The target was the bacterial thiamine biosynthesis protein ThiS.

Target sequence: MIIYLNGEEHQIEAGTSLTTLVSGLVADPRGVAIERNRIIVMKSQWDQTILADGDQLEFVQFVGGG

Starting antibody Fv, numbered sequentially along each chain: VH: QVQLQQPGAELVKPGASVKLSCKASGYDFIYDSMHWVKQRPGRGLEWIGRISPFFNLVAYNEKFKSKATLTVDKPSSTAYMALSSLTSADSAVYYCARQARRHRGALDYWGQGTTLTVSS VL: QAVVTQESALTTSPGETVTLTCRSSTGAVTEGQLANWVQEKPDHLFTGLIGGTNERMPGVPARFSGSLIGDKAALTITGGQTEDEAIYFCALSQNKQRVFGGGTKLTVL

Structure prediction before any mutation:
């Protein structure tokens, strides 16, 4: 199925959780924040968040030392 | 203010390679994809490809897969497109264009373009 | 391979509403194709207007709107202005590719 990562098309298997997606895309997930369809998904909810076809995901990563 | 700065012109000989630059400023470079677009006089726009610095993902138009190579330098907020084995058909204006992560598919800001002339 | 087709030229007058269209050779344009509209003014000045079919970019005048009409993507200019005279390109996403249309030259008389 197709999802959108920061506006870019990405193929995933059905039943993929947000945790699984993040672990495959981002080597160091510390400080990663995600919006799904314009709604923030708290990190505690990632394991229970199953992605749907057409989901719009927006990733940012806050790094220290600013 | 978002700016994408490109050199105005490049003159190269057939058979050579060139690396075109696009220096970004005014936004956080790594979260937005950078697209490259070719324009020849009277021929509209051709999409070459895109690069996502955050995900280290690249996608190419099939027509350009053996011609173009897209890279970025994250510290300098600069995107690059290398074009190889140049011919007169590669003479064109080449644009970089930003796709903001929050604006589904939108190419909102464009560079001024680099005019590439391939001439013997 | 998809071919994206636009009107080659349209003429309008100040204050009139005009609609530009964007057709795909592969069938009806869908929301998932993320129709994108870009304005080209003289000296290669490109500005993004619309993304995701209907999302207006910040700073773009409210008279510009995007939609799907029938099988096509559409850019509607409600109450056109003389400064809207430009070339308008659409682009559609399909199979991780972007395909631009040929562009519509809009003349405002």
């Amino acid at each position: 199925m197709i999802i959108y990562l920061n506006g870019e098309e990405h193929q995933i298997e059905a039943g993929t959780s947000l945790t699984t997606l993040v672990s495959g895309l981002v080597a160091d997930p510390r400080g990663v924040a995600i919006e799904r369809n314009r709604i923030i998904v708290m990190k505690s909810q990632w394991d229970q968040t199953i992605l749907a076809d057409g989901d719009q995901l927006e990733f940012v990563q806050f790094v220290g030392g600013g | 203010q978002v700016q994408l700065q490109q050199p105005g012109a490049e003159l190269v000989k057939p058979g050579a390679s060139v690396k075109l630059s696009c220096k970004a400023s005014g936004y956080d470079f790594i979260y937005d994809s950078m697209h490259w677009v070719k324009q020849r006089p009277g021929r509209g726009l051709e999409w070459i490809g895109r690069i996502s610095p955050f995900f280290n993902l690249v996608a190419y138009n099939e027509k350009f897969k053996s011609k173009a190579t897209l890279t970025v330098d994250k510290p300098s907020s600069t995107a690059y497109m290398a074009l190889s084995s140049l011919t007169s058909a590669d003479s064109a204006v080449y644009y970089c264009a930003r796709q903001a992560r929050r604006h589904r598919g939108a190419l909102d800001y464009w560079g001024q373009g680099t005019t590439l002339t391939v001439s013997s | 391979q998809a071919v994206v087709t636009q009107e080659s030229a349209l003429t309008t007058s100040p204050g009139e509403t005009v609609t530009l269209t964007c057709r795909s050779s592969t069938g009806a344009v869908t929301e998932g194709q993320l129709a994108n509209w870009v304005q080209e003014k003289p000296d290669h000045l490109f500005t993004g207007l619309i993304g995701g079919t209907n999302e207006r970019m910040p700073g773009v005048p409210a008279r510009f709107s995007g939609s799907l009409i029938g099988d096509k993507a559409a850019l509607t200019i409600t109450g056109g202005q003389t400064e809207d005279e430009a070339i308008y390109f659409c682009a559609l996403s399909q199979n991780k590719q972007r395909v631009f249309g040929g562009g519509t030259k809009l003349t405002v008389l």

All structures and binding effects described here were predicted by computation, and none was measured in a laboratory.

The first mutant, VL N95D in CDR-L3, was predicted to be neutral. VL Asn95 had only grazed target Glu9, and the aspartate made no lasting contact, so there was probably little to gain or lose. The starting design remained the incumbent, the best design so far and the basis for the next mutant.

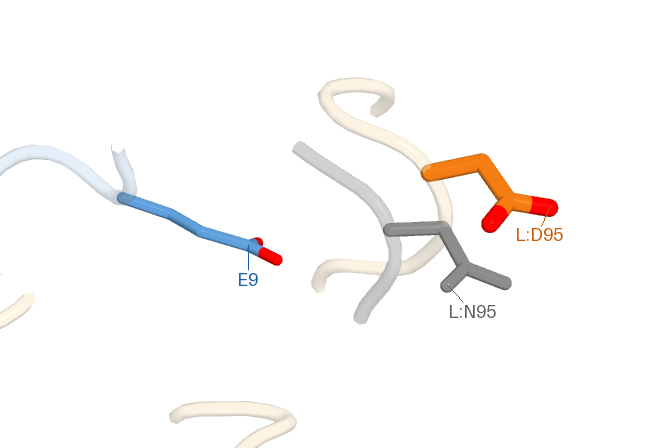
VL N95D is shown beside target Glu9, with the old side chain in gray, the new one in orange and the target in blue. In every panel, a dashed line is a polar contact in that particular model; the text follows the consensus of the predictions, so the two can differ.

VH H103Y, in CDR-H3, was far superior by the score and became the incumbent. The histidine had no stable contact with the target, and the tyrosine merely brushed target Gly7. Its neighbors gained more: VH Arg101 formed a backbone-to-backbone hydrogen bond with target Gly7, VH Arg102 packed against target Arg38, and VH Arg104 settled against target Tyr4. The tyrosine may therefore have acted indirectly, by favoring a loop shape that fitted ThiS more closely.

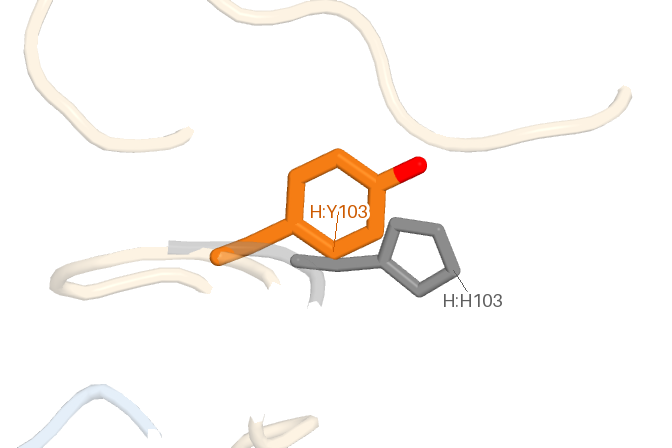
VH H103Y is shown with no target residue near enough to draw.

VL S93L, in CDR-L3, was predicted to be deleterious and was dropped. Unlike the serine, the leucine reached target Glu9, which also gained a salt bridge with VH Arg50. Target Glu8 exchanged a hydrogen bond from VH His35 for one from VH Ser52, while VH Gln99 stopped packing against it and bonded to the backbone of target Gly7. Placing a hydrocarbon beside a carboxylate and rearranging this polar network may have cost more than the new contacts returned.

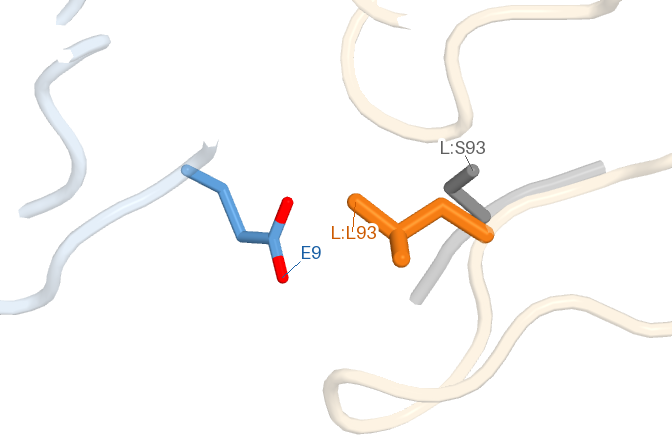
VL S93L is shown with target Glu9.

The charge reversal VH R102D, in CDR-H3, was far inferior by the score. The arginine had formed salt bridges with target Glu35 and Glu58, and its backbone had hydrogen-bonded to target Arg38 despite their like charges. The mutant could not be placed reliably on the target. An aspartate would be expected to forfeit both bridges and repel the two glutamates, a plausible cause of the decline.

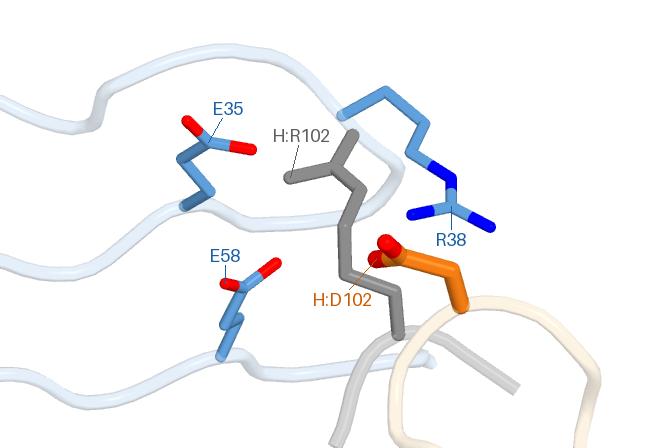
VH R102D is overlaid on the earlier design's pose, with target Glu35, Arg38 and Glu58.

VH Y31K/R50H/Y103T, which altered all three VH CDRs, was predicted to be strongly deleterious. VH Tyr31 had rested against target Phe59 and Val60 and made hydrogen bonds with Asn6 and Gln61. VH Arg50 had paired with target Glu8 and bonded to the backbone of Glu9, while VH Tyr103 had only skimmed target Gly7. No dependable pose emerged. Lost aromatic packing, lost charge pairing or an altered loop could each have contributed, and the incumbent was retained.

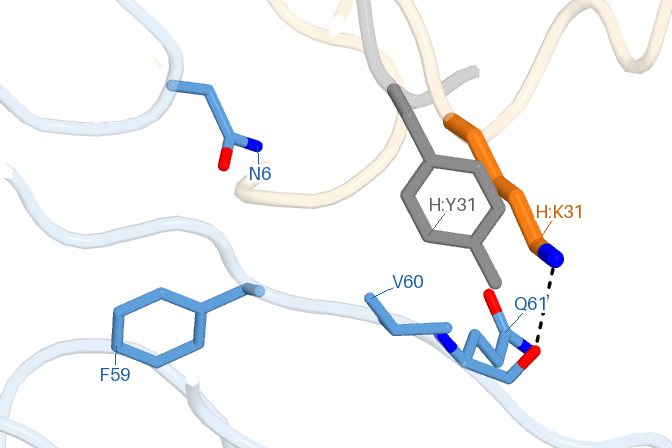
VH Y31K is shown with target Asn6, Phe59, Val60 and Gln61.

VL K96Q, in CDR-L3, was predicted to be beneficial and was carried forward alongside VH H103Y. In the incumbent, the lysine had scarcely met target Glu9. The glutamine packed against that residue and made a backbone hydrogen bond to it, restoring contacts seen in the starting design. A lysine near a glutamate need not form a salt bridge, and here fit apparently mattered more than charge.

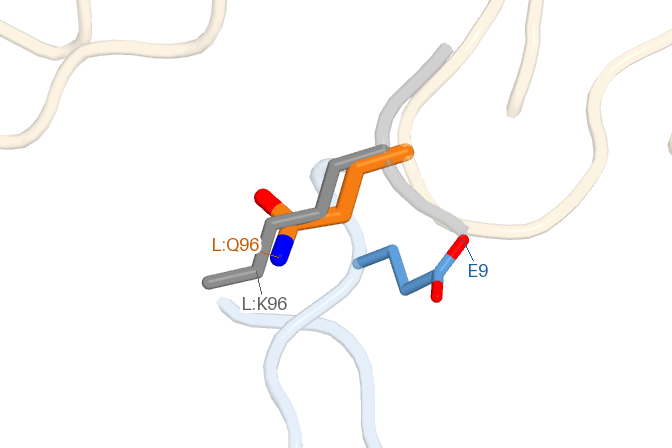
VL K96Q is shown next to target Glu9.

Tried on this new incumbent, VL S93L was far inferior by the score. The leucine again lay against target Glu9, and VH Gln99 again bonded to target Gly7. This time, however, VL Gln96 lost its backbone hydrogen bond to target Glu9, and VH Arg102 no longer packed against target Arg38. The leucine seems to have disrupted the arrangement that the previous change had brought.

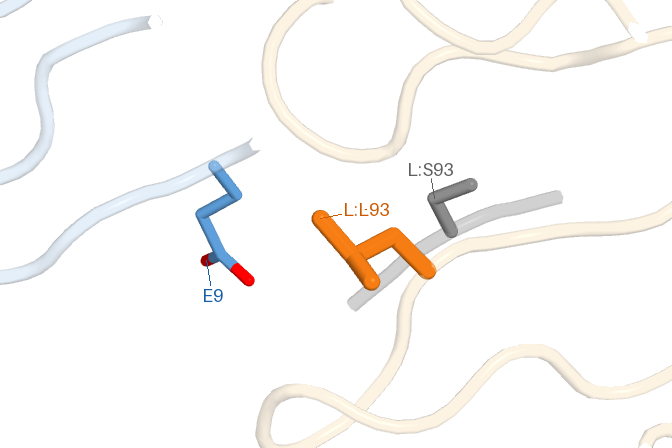
VL S93L is drawn together with target Glu9.

The prediction for VH S33Q/F54L/Y103R was strongly deleterious. In CDR-H1, the small VH Ser33 had hydrogen-bonded to target Glu8, and in CDR-H2, VH Phe54 had covered target Phe59 and Gln61. VH Tyr103 had made only glancing contact with target Gly7. Glutamine might have crowded the first site and leucine underfilled the second, but without a trustworthy pose or separate mutants the cause remained open.

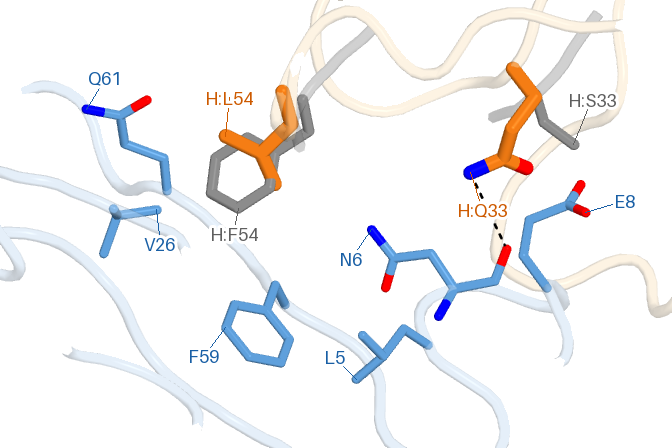
VH F54L and S33Q are shown with target Leu5, Asn6, Glu8, Val26, Phe59 and Gln61.

VL G32A, in CDR-L1, was inferior by the score and was discarded. Glycine and alanine both made only faint contact with target Tyr4, so the contacts did not explain the result.

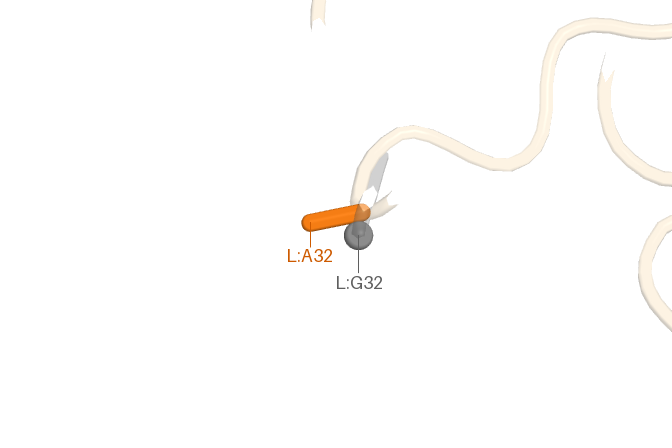
VL G32A is shown without target residues, none being close enough to draw.

VH Y31H/Q99V/R104P was predicted to be beneficial and became the incumbent. VH His31 gave up the tyrosine's packing against target Phe59 but kept that against Val60, along with the hydrogen bonds to Asn6 and Gln61. VH Val99 leaned on target Gly7, whereas the glutamine had leaned on Glu8. VH Pro104 retained the arginine's contacts with target Tyr4 and Gln56 and added Gly7.

Nearby, VH Gly105 gained a backbone-to-backbone hydrogen bond with target Gly7, and VH Arg101 packed against target Glu58 and Val60, although VH Arg50 lost its bond to the backbone of target Glu9. Glycine allows close approach to its main chain, and the compact valine and rigid proline may have helped CDR-H3 close around target Gly7. No single change could be credited.

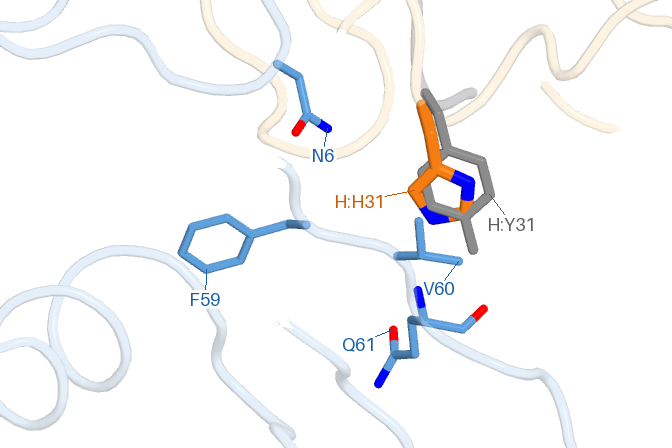
VH Y31H is shown among target Asn6, Phe59, Val60 and Gln61.

VH F54Y, in CDR-H2, was about level with the incumbent by the score and was not adopted. The ring still lay against target Val26, Phe59 and Gln61, and Gln61 gained both a hydrogen bond from the tyrosine and packing from VH His31. A hydroxyl must shed water to bond at an interface, which may have canceled the benefit.

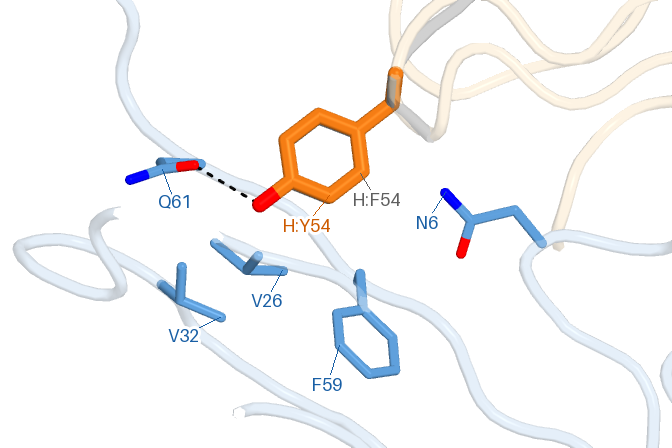
VH F54Y is shown with target Asn6, Val26, Val32, Phe59 and Gln61.

For VH H31N/R102H/P104L, the predicted effect was strongly deleterious. VH Asn31 kept only the backbone hydrogen bond to target Asn6. VH His102 hydrogen-bonded to target Arg38 and Glu58 but made neither of the arginine's salt bridges. Target Gly7 lost its packing from VH position 104 and its backbone bond with VH Arg101. Scattered gains, including a renewed bond from VH Arg50 to target Glu9, apparently could not offset losses at all three sites.

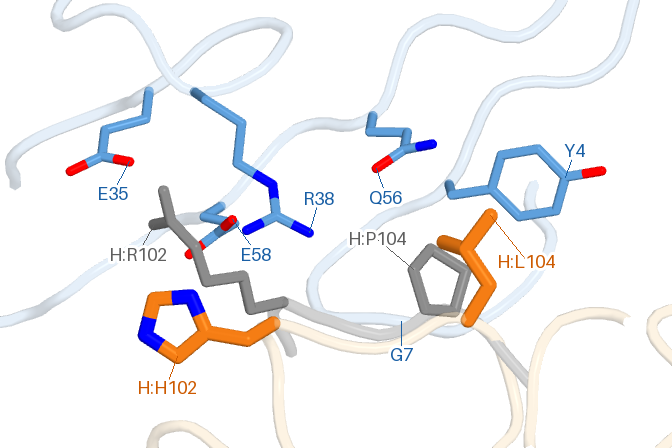
VH R102H and P104L are shown with target Tyr4, Gly7, Glu35, Arg38, Gln56 and Glu58.

VH Y103W was predicted to be neutral, so the tyrosine stayed. Either ring only brushed target Arg38, and a new backbone hydrogen bond from VL Asn95 to target Glu9 brought no evident advantage. This was consistent with an indirect role for this CDR-H3 position that either large aromatic could fill.

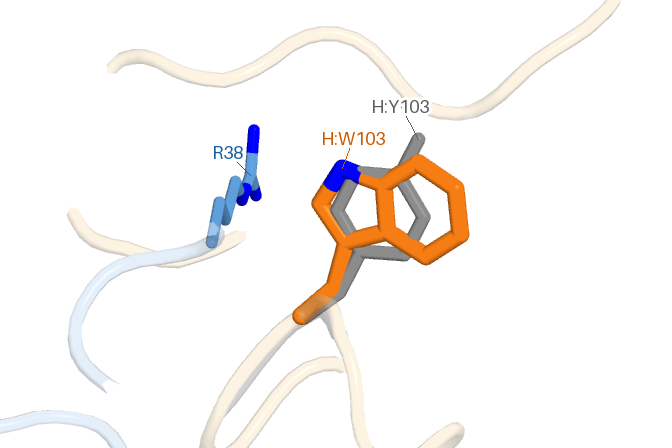
VH Y103W is shown beside target Arg38.

By the score, VL G32L was comparable to the incumbent, which was kept. Like the glycine, the leucine only grazed target Tyr4. Tolerance of this larger side chain argued against simple crowding as the reason for alanine's poorer result.

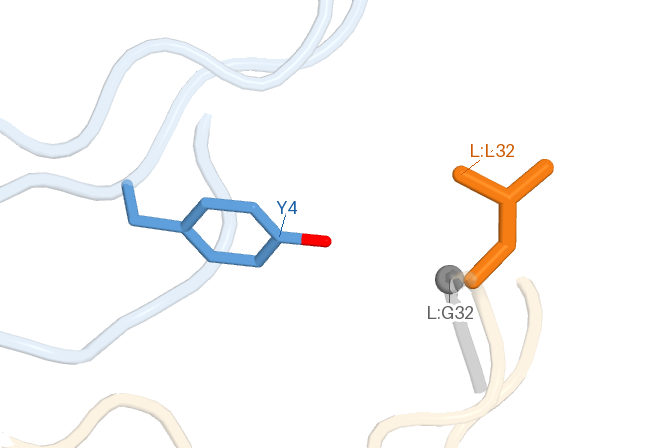
VL G32L is shown with target Tyr4.

VL G32D was predicted to be neutral as well and was set aside. The aspartate kept the same marginal contact with target Tyr4 and found no charged partner, suggesting that this CDR-L1 position lay at the rim of the interface.

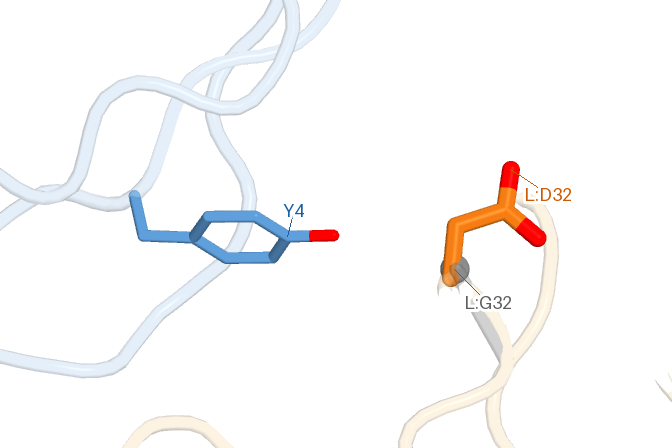
VL G32D is shown near target Tyr4.

VH F54L/A100L/R102P was far inferior by the score. VH Leu54 reached target Phe59 but not Val26 or Gln61, and VH Leu100 lost the alanine's light contact with target Gly7. VH Pro102 kept none of the arginine's interactions, as might be expected of a residue with neither a charge nor a backbone amide hydrogen. VH Val99 and Arg101 also lost contacts with target Gly7, suggesting a wider loosening of CDR-H3, though each change's share could not be separated.

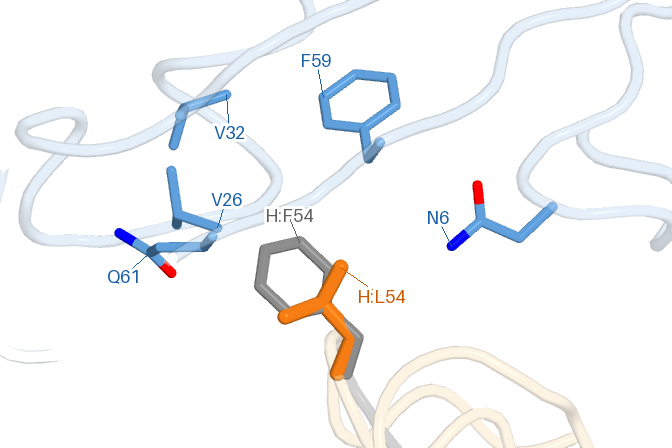
VH F54L is shown with target Asn6, Val26, Val32, Phe59 and Gln61.

The best design overall carried VH Y31H/Q99V/H103Y/R104P and VL K96Q. It was far superior to the start by the score, and its interface was predicted with confidence.

Final sequence: VH: QVQLQQPGAELVKPGASVKLSCKASGYDFIHDSMHWVKQRPGRGLEWIGRISPFFNLVAYNEKFKSKATLTVDKPSSTAYMALSSLTSADSAVYYCARVARRYPGALDYWGQGTTLTVSS VL: QAVVTQESALTTSPGETVTLTCRSSTGAVTEGQLANWVQEKPDHLFTGLIGGTNERMPGVPARFSGSLIGDKAALTITGGQTEDEAIYFCALSQNQQRVFGGGTKLTVL

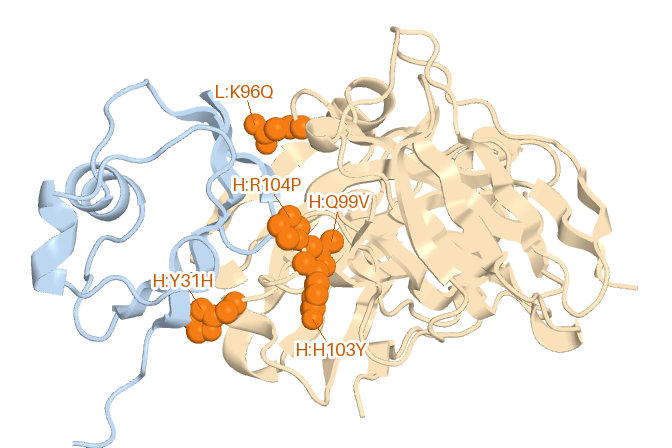
The whole final complex is shown with the target in pale blue, the binder in pale orange and the side chains that differ from the start as orange spheres.

Against ThiS, the predictions favored arginine at VH 102, bridging target Glu35 and Glu58, and a CDR-H3 that hugged target Gly7 through the backbones of VH Arg101 and Gly105. That loop did best with tyrosine or tryptophan at VH 103 and with VH Val99 and Pro104, which arrived together with VH His31. The favored designs placed rings at VH 31, 54 and 55 over the target patch around Leu25, Val26, Phe59 and Val60. They met target Glu8 with the polar VH Ser33, His35 and Arg50, and target Glu9 with the uncharged VL Gln96. VL Leu34 against target Tyr4 and VL Glu55 paired with target Arg38 completed the modeled interface, although neither was varied.

The predictions disfavored aspartate at VH 102, leucine at VL 93 and, for unclear reasons, alanine at VL 32, as well as every combination that removed VH Arg102 or put leucine at VH 54. Preserving the salt bridges and backbone hydrogen bonds appeared to matter more than simply adding contacts.